The surface this antibody covers combines helix, strand and loop, with charged side chains, hydrophobic ones and exposed backbone. It belongs to a ribosomal L7Ae/L30e/S12e/Gadd45 family protein from Savagea. Every structure here is computed, and each verdict on binding comes from assessing those models, with nothing measured.

Target sequence: MSYEKVAKANQTIIGIKQTLKTIRAGKAVEIVIAHDADANLLLPILEEANKRQLPVTYVESKKALGEAAGIQVAASIVTLIE

Starting antibody Fv: VH: EVQLQESGPSLVKPSQTLSLTCSVTGDSVTSSQSSWIRKFPGNKLEYMGYINHQEYKFYHPSLKSRISITRDTSKNQYYLQLNSVTTEDTATYYCASKKSNVWGAGTTVTVSS VL: DIVLTQSPATLSVTPGDSVSLSCRASQSISSLLHWYQQKSHESPRLLIKYADERMSGIPSRFSGSGSGTDFTLSINSVETEDFGMYFCQQLNKLPYTFGGGTKLEIK

In silico complex, binder last:
Amino acid sequence: MSYEKVAKANQTIIGIKQTLKTIRAGKAVEIVIAHDADANLLLPILEEANKRQLPVTYVESKKALGEAAGIQVAASIVTLIE
Amino acid sequence: EVQLQESGPSLVKPSQTLSLTCSVTGDSVTSSQSSWIRKFPGNKLEYMGYINHQEYKFYHPSLKSRISITRDTSKNQYYLQLNSVTTEDTATYYCASKKSNVWGAGTTVTVSS
Amino acid sequence: DIVLTQSPATLSVTPGDSVSLSCRASQSISSLLHWYQQKSHESPRLLIKYADERMSGIPSRFSGSGSGTDFTLSINSVETEDFGMYFCQQLNKLPYTFGGGTKLEIK
């Protein structure tokens, strides 16, 4: 599990709603999900990612994932675009 | 080639608002994290804040009550507004893009009566 | 805030010398450190991103190393165009912070 990949990414999409849109548009390269995120909110993401065989990486905490994405709030999910 | 250029006043009076524009060419302001950084006399650099492609914002805690960073996608510009300036805000101001790792040339702003 | 301490403050060398510049962080920043060069009346130029990734167009005599809290910028065989200020920046935790700089000057 690596927050560093998120921190170094050229472009990311943060959040569930925007991630789902990005997956459906075929622009997502990898999905990074926090283990302490609410699993019920993530079900649509996981279903779409599975259909498209997108890599899914889990990290420990929403707080650290938000920090790695360069924002001041916790993030349940960060999607790598490129 | 991505280029950033700062524009705005070189002299601002204490208690007024400093307003700067960063004009971006060669890329869209919506594709990157758009930052403002300043360099004080004596070579101290301060990261002031950003607005990113999803409109998430960060402001340095010491500036949070006085700073605003916004953008205009149609003009491909982003802006710094710093309210209630003092002589301690005298610095060279840079805009910078995370995606391209490009900084503007910088604009020197003096706050003086 | 994460404090970056750069040493030495000034480094006086003759062209052809090899030098190392230090940047030390007050807590771990993983590899999330950039090195900049700034010459008089110019904007900073990114030399090395993420501790060891040399930017395109930067001469191979520049290299970076380190992770965690201890980082080094190495310049092998300094050239006259290399004199100026060098800053490190951490990108691990907001607010992102810069070191105080090292001045590389001719002896």
């Amino acid at each position: 599990m690596s927050y560093e990949k998120v921190a170094k990414a050229n472009q990311t999409i943060i959040g569930i709603k925007q991630t789902l849109k990005t997956i459906r548009a075929g622009k997502a390269v990898e999905i990074v999900i926090a283990h302490d995120a609410d699993a019920n909110l993530l079900l649509p993401i996981l279903e779409e990612a599975n259909k498209r065989q997108l890599p899914v990486t889990y990290v420990e905490s929403k707080k650290a994932l938000g920090e790695a994405a360069g924002i001041q709030v916790a993030a349940s999910i960060v999607t790598l675009i490129e | 080639e991505v280029q950033l250029q700062e524009s705005g006043p070189s002299l601002v009076k204490p208690s007024q608002t400093l307003s700067l524009t960063c004009s971006v060419t060669g890329d869209s302001v919506t594709s990157s994290q758009s930052s403002w950084i300043r360099k004080f006399p004596g070579n101290k650099l301060e990261y002031m804040g950003y607005i990113n492609h999803q409109e998430y914002k960060f402001y340095h805690p010491s500036l949070k009550s006085r700073i605003s960073i916004t953008r205009d996608t149609s003009k491909n510009q982003y802006y710094l507004q710093l309210n209630s300036v003092t002589t301690e805000d005298t610095a060279t101001y840079y805009c910078a893009s995370k995606k391209s790792n490009v900084w503007g040339a910088g604009t020197t702003v003096t706050v003086s009566s | 805030d994460i404090v970056l301490t750069q040493s030495p403050a000034t480094l006086s060398v003759t062209p052809g010398d090899s030098v190392s510049l230090s940047c030390r962080a007050s807590q771990s920043i993983s590899s999330l450190l950039h090195w900049y060069q700034q010459k008089s009346h110019e904007s900073p130029r990114l030399l090395i991103k993420y501790a060891d990734e040399r930017m395109s167009g930067i001469p191979s005599r520049f290299s970076g190393s380190g992770s965690g809290t201890d980082f080094t910028l190495s310049i092998n065989s300094v050239e006259t165009e290399d004199f100026g200020m060098y800053f490190c920046q951490q990108l691990n935790k907001l607010p992102y912070t810069f070191g105080g700089g090292t001045k590389l000057e001719i002896k």

Numbering runs sequentially along each chain. Antibody residues are marked heavy or light, and unmarked residues belong to the target. At the start, heavy CDR-H2 lies along the strand from Thr12 to Ile14 and the loop from Gly70 to Val73, while the light chain meets the helix bearing Glu4, Ala7 and Lys8. Each round is compared with the parent, the best design so far.

What do heavy S31D and Q33R do in CDR-H1, where the serine only grazes Gln11 and the glutamine only grazes Gly70?

Prediction: The modelled interface holds level, and the parent stays. Heavy Asp31 hydrogen-bonds to Gln11 through its own backbone, and heavy Arg33 reaches the backbone of Ala69. These contacts do not explain the lack of gain.

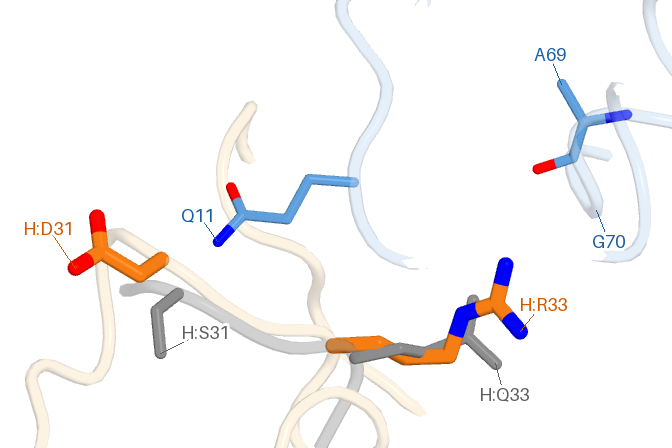
Heavy S31D and Q33R near Gln11, Ala69 and Gly70, with old side chains gray, new ones orange and target residues blue. The close-ups each come from a single predicted structure, whose polar contacts are dashed; the text follows the consensus of the predictions, so the two can differ.

Heavy His53 in CDR-H2 hydrogen-bonds to the Thr12 backbone, and light Asn92 in CDR-L3 has no steady contact. What follows from heavy H53N with light N92K?

Prediction: The modelled interface improves, and both swaps enter the parent. Heavy Asn53 keeps the Thr12 bond, light Lys92 brushes Glu67, and heavy Lys98 gains a bond to the Ala7 backbone. A compact donor may suit the strand, and a positive charge may suit Glu67, but neither swap is tested alone.

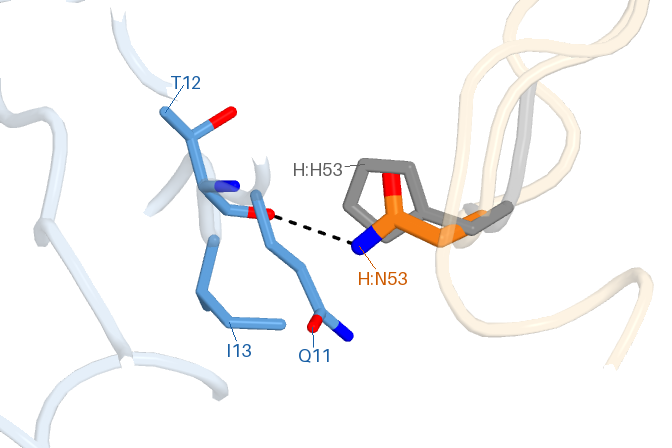
Heavy H53N beside Gln11, Thr12 and Ile13.

In CDR-H2, heavy Gln54 packs against Ile13 and Ile14 and bonds to the Ile14 backbone, while heavy Tyr56 rests on Ile14 and Ile71. How do heavy Q54W and Y56S fare?

Prediction: The modelled interface deteriorates sharply, so both are dropped. No reliable pose emerges. Tryptophan may be too bulky to reproduce the glutamine's bond, and serine offers little hydrophobic cover.

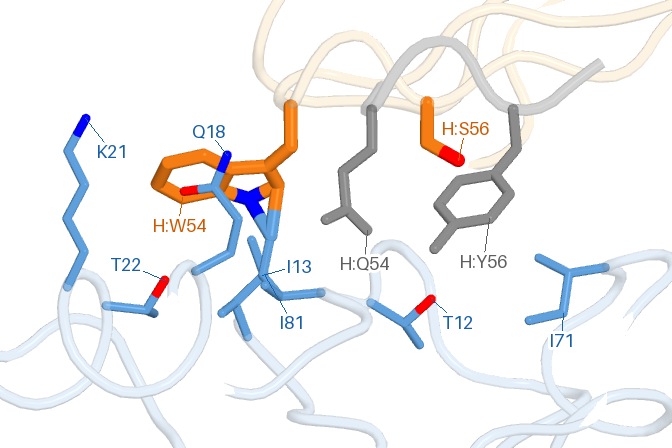
Heavy Q54W and Y56S with Thr12, Ile13, Gln18, Ile71 and nearby target residues.

What about heavy Y50F and K57Q in CDR-H2, where the tyrosine bonds to the Gly70 backbone and the lysine skims Gln72?

Prediction: Here the modelled interface deteriorates, and the parent stands. Heavy Phe50 only grazes Gly70, and heavy Gln57 has no steady contact. Heavy Lys98 gains a bond to the Ala9 backbone and light Leu94 packs against Gly70, but these may not repay the loss of the tyrosine hydroxyl.

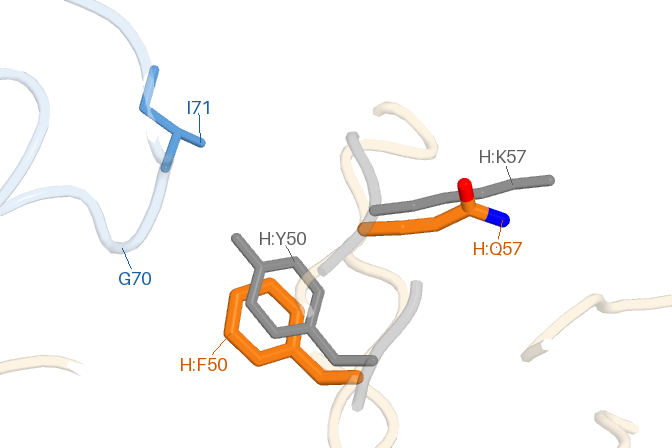
Heavy Y50F and K57Q with Gly70 and Ile71.

Heavy Lys99 in CDR-H3 lightly touches Asn10 and Gln11, as light Ser30 in CDR-L1 does Glu4. What comes of heavy K99R and light S30T?

Prediction: The modelled interface is essentially unchanged, and neither swap is kept. Heavy Arg99 packs against Asn10 and Gln11, and light Thr30 bonds to Glu4, but light Ser31 loses a hydrogen bond to Lys8. Gains and losses may cancel.

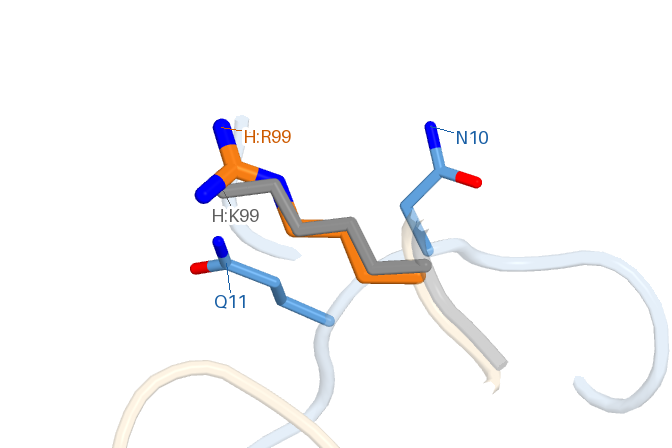
Heavy K99R beside Asn10 and Gln11.

How does the design respond to heavy F58L and light K92I, given that the CDR-H2 phenylalanine lies against Gln72 and the lysine brushes Glu67?

Prediction: A large deterioration of the modelled interface rules out the pair. The complex has no dependable pose. Leucine lacks a flat ring to lay against the glutamine, and isoleucine removes a charge near Glu67; either could matter.

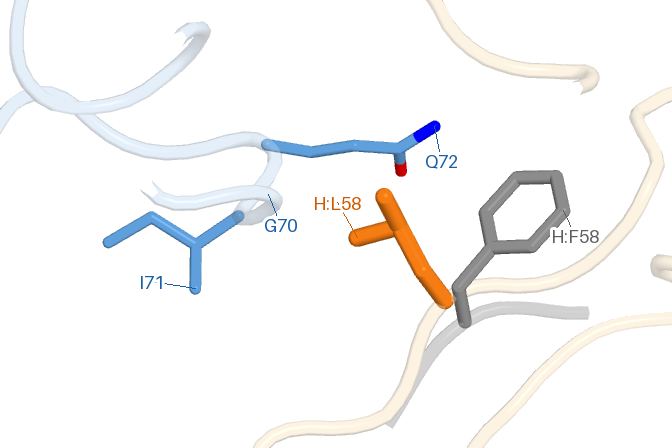
Heavy F58L with Gly70, Ile71 and Gln72.

Heavy Lys98 in CDR-H3 bonds to the Ala7 backbone, and light Tyr96 in CDR-L3 just reaches Gly70. What happens with heavy K98F and light Y96H?

Prediction: The modelled interface deteriorates severely, and the parent is retained. The antibody cannot be placed with confidence. Phenylalanine has no donor for a backbone carbonyl, a plausible cause, though the histidine may contribute.

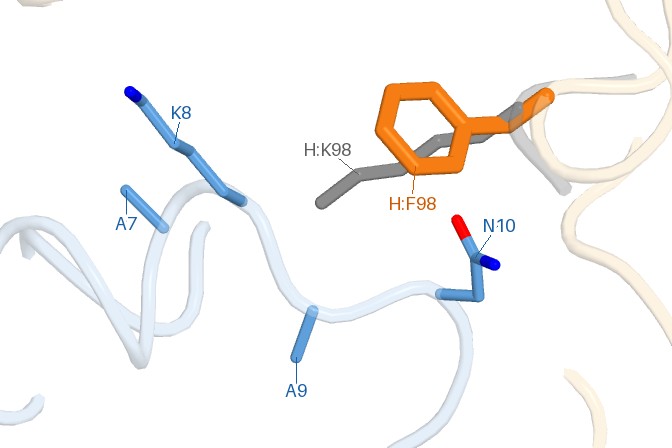
Heavy K98F laid onto the parent's pose, with Ala7, Lys8, Ala9 and Asn10.

What if heavy Y50W and light Y96W replace the tyrosine that bonds to Gly70 and the one that grazes it?

Prediction: Both are discarded, as the modelled interface deteriorates greatly. Heavy Trp50 packs against Gly70 and Ile71 without the hydrogen bond, and light Trp96 has no steady contact. As with phenylalanine at heavy 50, a ring without the hydroxyl seems insufficient, although both rounds include another swap.

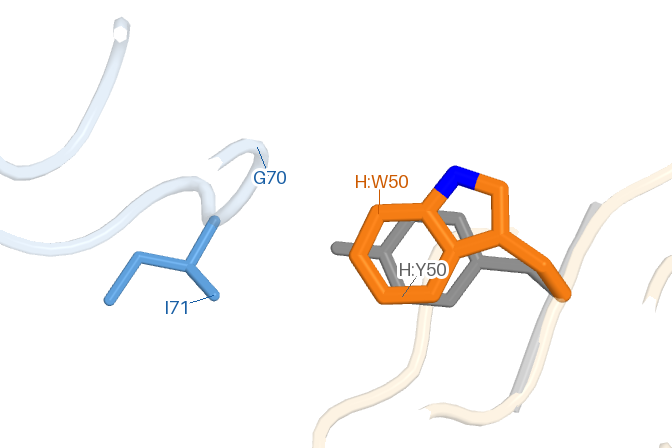
Heavy Y50W beside Gly70 and Ile71.

In this parent, heavy Gln33 has no steady contact and heavy Lys57 skims Gln72. Where do heavy Q33R and K57I lead?

Prediction: The modelled interface improves, making this the new parent. Heavy Arg33 bonds to the Ala69 backbone, heavy Ile57 still only skims Gln72, and heavy Lys98 adds a bond to the Ala9 backbone. Arginine's reach plausibly helps, but the same bond brings no net gain in the first round, so the partner swap or the changed parent may matter too.

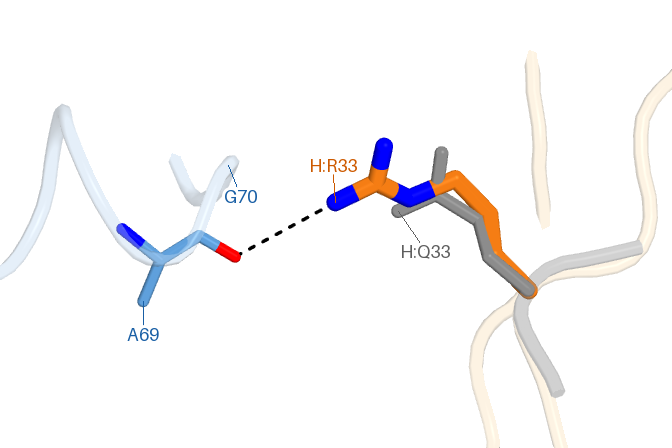
Heavy Q33R near Ala69 and Gly70.

Heavy Tyr56 covers Ile14 and Ile71, while light Ser30 is at the edge of Glu4. What is the effect of heavy Y56S with light S30Y?

Prediction: The modelled interface comes out about even, so the parent stays. Heavy Ser56 merely brushes Ile71, while light Tyr30 packs against Glu4 and light Lys93 against Glu67. Heavy Lys99 shifts from Gln11 to Asn10, and heavy Ser31 and light Ser31 lose bonds to Gln11 and Glu4, respectively. New packing may offset the losses. Serine's tolerance here also casts suspicion on heavy Q54W in the earlier pairing.

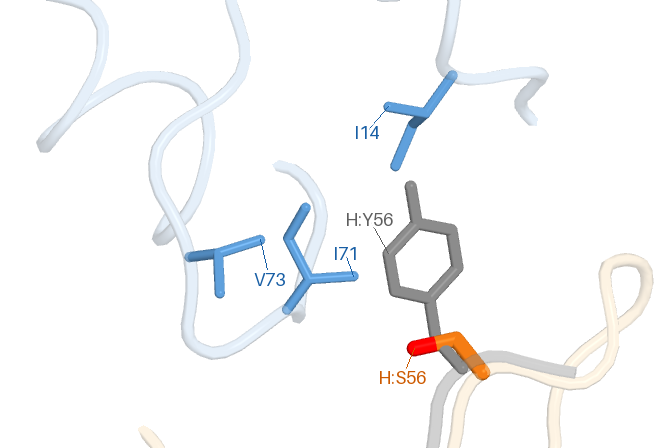
Heavy Y56S with Ile14, Ile71 and Val73.

How do heavy S31F and light Y96I play out, with the serine's backbone bonded to Gln11 and the tyrosine grazing Gly70?

Prediction: The modelled interface deteriorates, and neither is carried forward. Heavy Phe31 keeps the backbone bond, but light Ile96 has no steady contact. Bonds from heavy Arg33 to Ala69 and from the light Ser31 backbone to Glu4 disappear, suggesting a disturbance beyond the swapped positions.

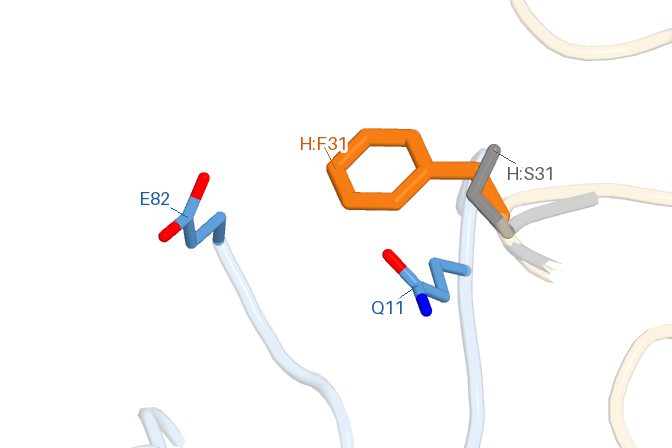
Heavy S31F near Gln11 and Glu82.

Heavy Ser32 in CDR-H1 makes no steady contact, and heavy Phe58 lies against Gln72. What do heavy S32K and F58M bring?

Prediction: They bring a deterioration of the modelled interface and are set aside. Heavy Met58 still packs against Gln72, and heavy Lys32 brushes Asn10 and Gln11. Heavy Lys98 loses its Ala7 bond, heavy Lys99 its Gln11 packing, and light Ser31 its backbone bond to Glu4. The added lysine may crowd CDR-H3, or methionine may be a poor substitute for the ring.

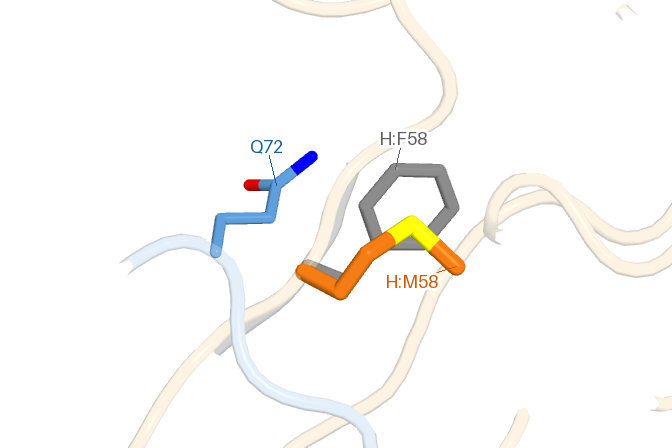
Heavy F58M beside Gln72.

Light Ser31 in CDR-L1 bonds to Glu4 through backbone and side chain, and light Tyr50 in CDR-L2 packs against Lys8. What results from light S31D and Y50G?

Prediction: The modelled interface improves, and the parent takes both swaps. Light Asp31 forms a salt bridge with Lys8, which light Gly50 hardly touches. Light Lys49, a framework residue, bonds to the Lys8 backbone, and light Ser30 and light Leu32 pack against Glu4. The salt bridge from light Glu53 to Lys8 and the bond from heavy Lys98 to Ala9 are lost. Removing the ring may let the helix settle closer while aspartate takes over the charge pairing.

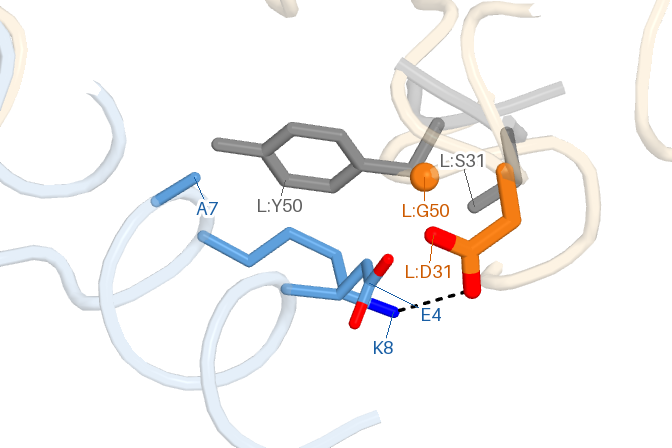
Light S31D and Y50G with Glu4, Ala7 and Lys8.

What follows heavy K99S and light L94T, where the lysine packs against Gln11 and the CDR-L3 leucine skims Gly70 and Gln72?

Prediction: The modelled interface deteriorates steeply, leaving the parent in place. Heavy Ser99 only grazes Asn10, and light Thr94 only Gly70. Since arginine is tolerated at heavy 99, length there may matter, though the leucine's loss could share the blame.

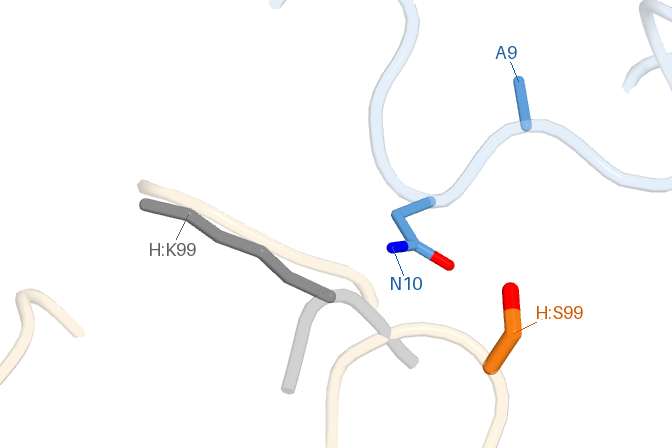
Heavy K99S near Ala9 and Asn10, with the old binder laid onto the new pose.

Heavy Asn101 in CDR-H3 brushes Asn10, and light Ile29 in CDR-L1 has no steady contact. How do heavy N101G and light I29V compare with the parent?

Prediction: The modelled interface deteriorates, so the pair is left behind. Neither new residue steadily touches the target, while heavy Lys98 gains a bond to the Ala9 backbone and heavy Lys99 packs against Asn10. These contacts do not explain the decline.

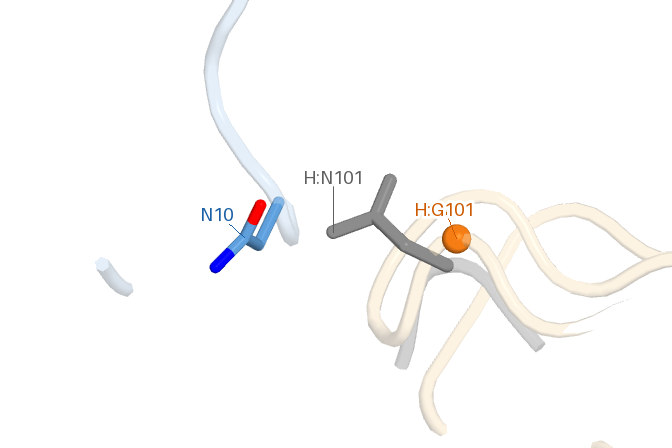
Heavy N101G near Asn10.

With heavy Asn101 brushing Asn10 and light Asp31 paired with Lys8, what do heavy N101I and light D31E do?

Prediction: The modelled interface deteriorates by a wide margin, and the parent remains. Light Glu31 keeps the salt bridge and packs against Glu4, while heavy Ile101 has no steady contact. Packing of heavy Lys99 on Gln11 and light Lys49 on Lys8 is lost. The longer acid may push the helix away or repel Glu4, but both rounds replacing heavy Asn101 go poorly, so that loss may count too.

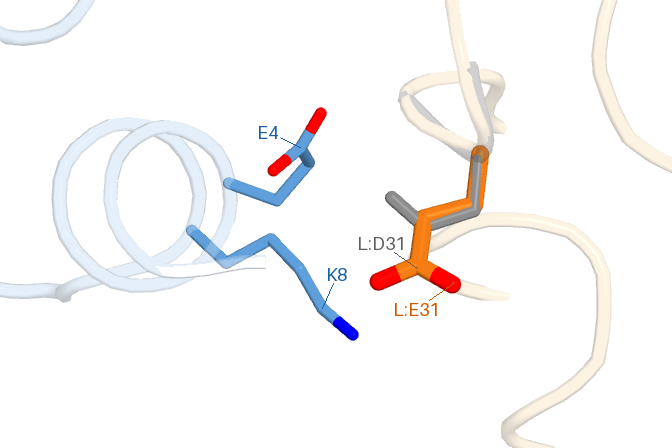
Light D31E with Glu4 and Lys8.

Heavy Arg33 bonds to the Ala69 backbone, and light Leu32 in CDR-L1 packs against Glu4, Ala7 and Lys8. What happens with heavy R33P and light L32D?

Prediction: The modelled interface deteriorates drastically, and neither swap is kept. No trustworthy pose appears. Proline cannot donate the arginine's bond, and aspartate puts a charge near Glu4 where a hydrophobic side chain sits in the parent; either could be responsible.

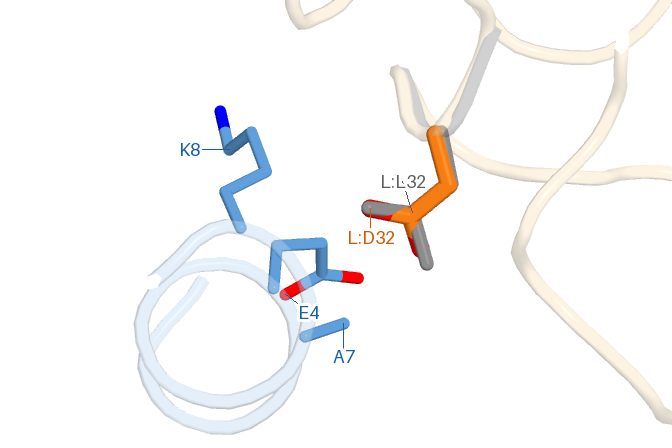
Light L32D laid onto the parent's pose, with Glu4, Ala7 and Lys8.

The best design overall carries heavy Q33R, H53N and K57I with light S31D, Y50G and N92K. Its modelled interface is confidently placed and greatly improved over the start.

Final sequence: VH: EVQLQESGPSLVKPSQTLSLTCSVTGDSVTSSRSSWIRKFPGNKLEYMGYINNQEYIFYHPSLKSRISITRDTSKNQYYLQLNSVTTEDTATYYCASKKSNVWGAGTTVTVSS VL: DIVLTQSPATLSVTPGDSVSLSCRASQSISDLLHWYQQKSHESPRLLIKGADERMSGIPSRFSGSGSGTDFTLSINSVETEDFGMYFCQQLKKLPYTFGGGTKLEIK

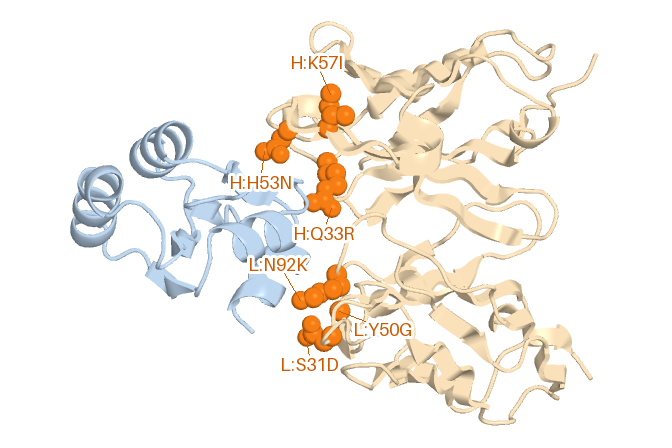
The final complex, with the target pale blue, the antibody pale orange and side chains that differ from the start as orange spheres.

What does this target want from a binder? The predictions favor side chains that hydrogen-bond to its exposed backbone: heavy Arg33 at Ala69, heavy Tyr50 at Gly70, heavy Asn53 at Thr12, heavy Gln54 at Ile14 and heavy Lys98 at Ala7. They also favor an aromatic ring at heavy 58 against Gln72 and a long basic side chain at heavy 99 against Gln11. Heavy Tyr56 covers Ile14 and Ile71 but appears more negotiable.

On the helix, the favored arrangement is hydrophobic light Leu32, a short acid at light 31 for Lys8, and glycine at light 50, with light Lys49 reaching the Lys8 backbone. The models argue against trading backbone-bonding groups for bulky rings, shortening heavy 99, lengthening light Asp31, charging light 32, or replacing heavy Asn101 or light Tyr96 despite their faint contacts. Because every round pairs its swaps, each preference for a single position remains an inference.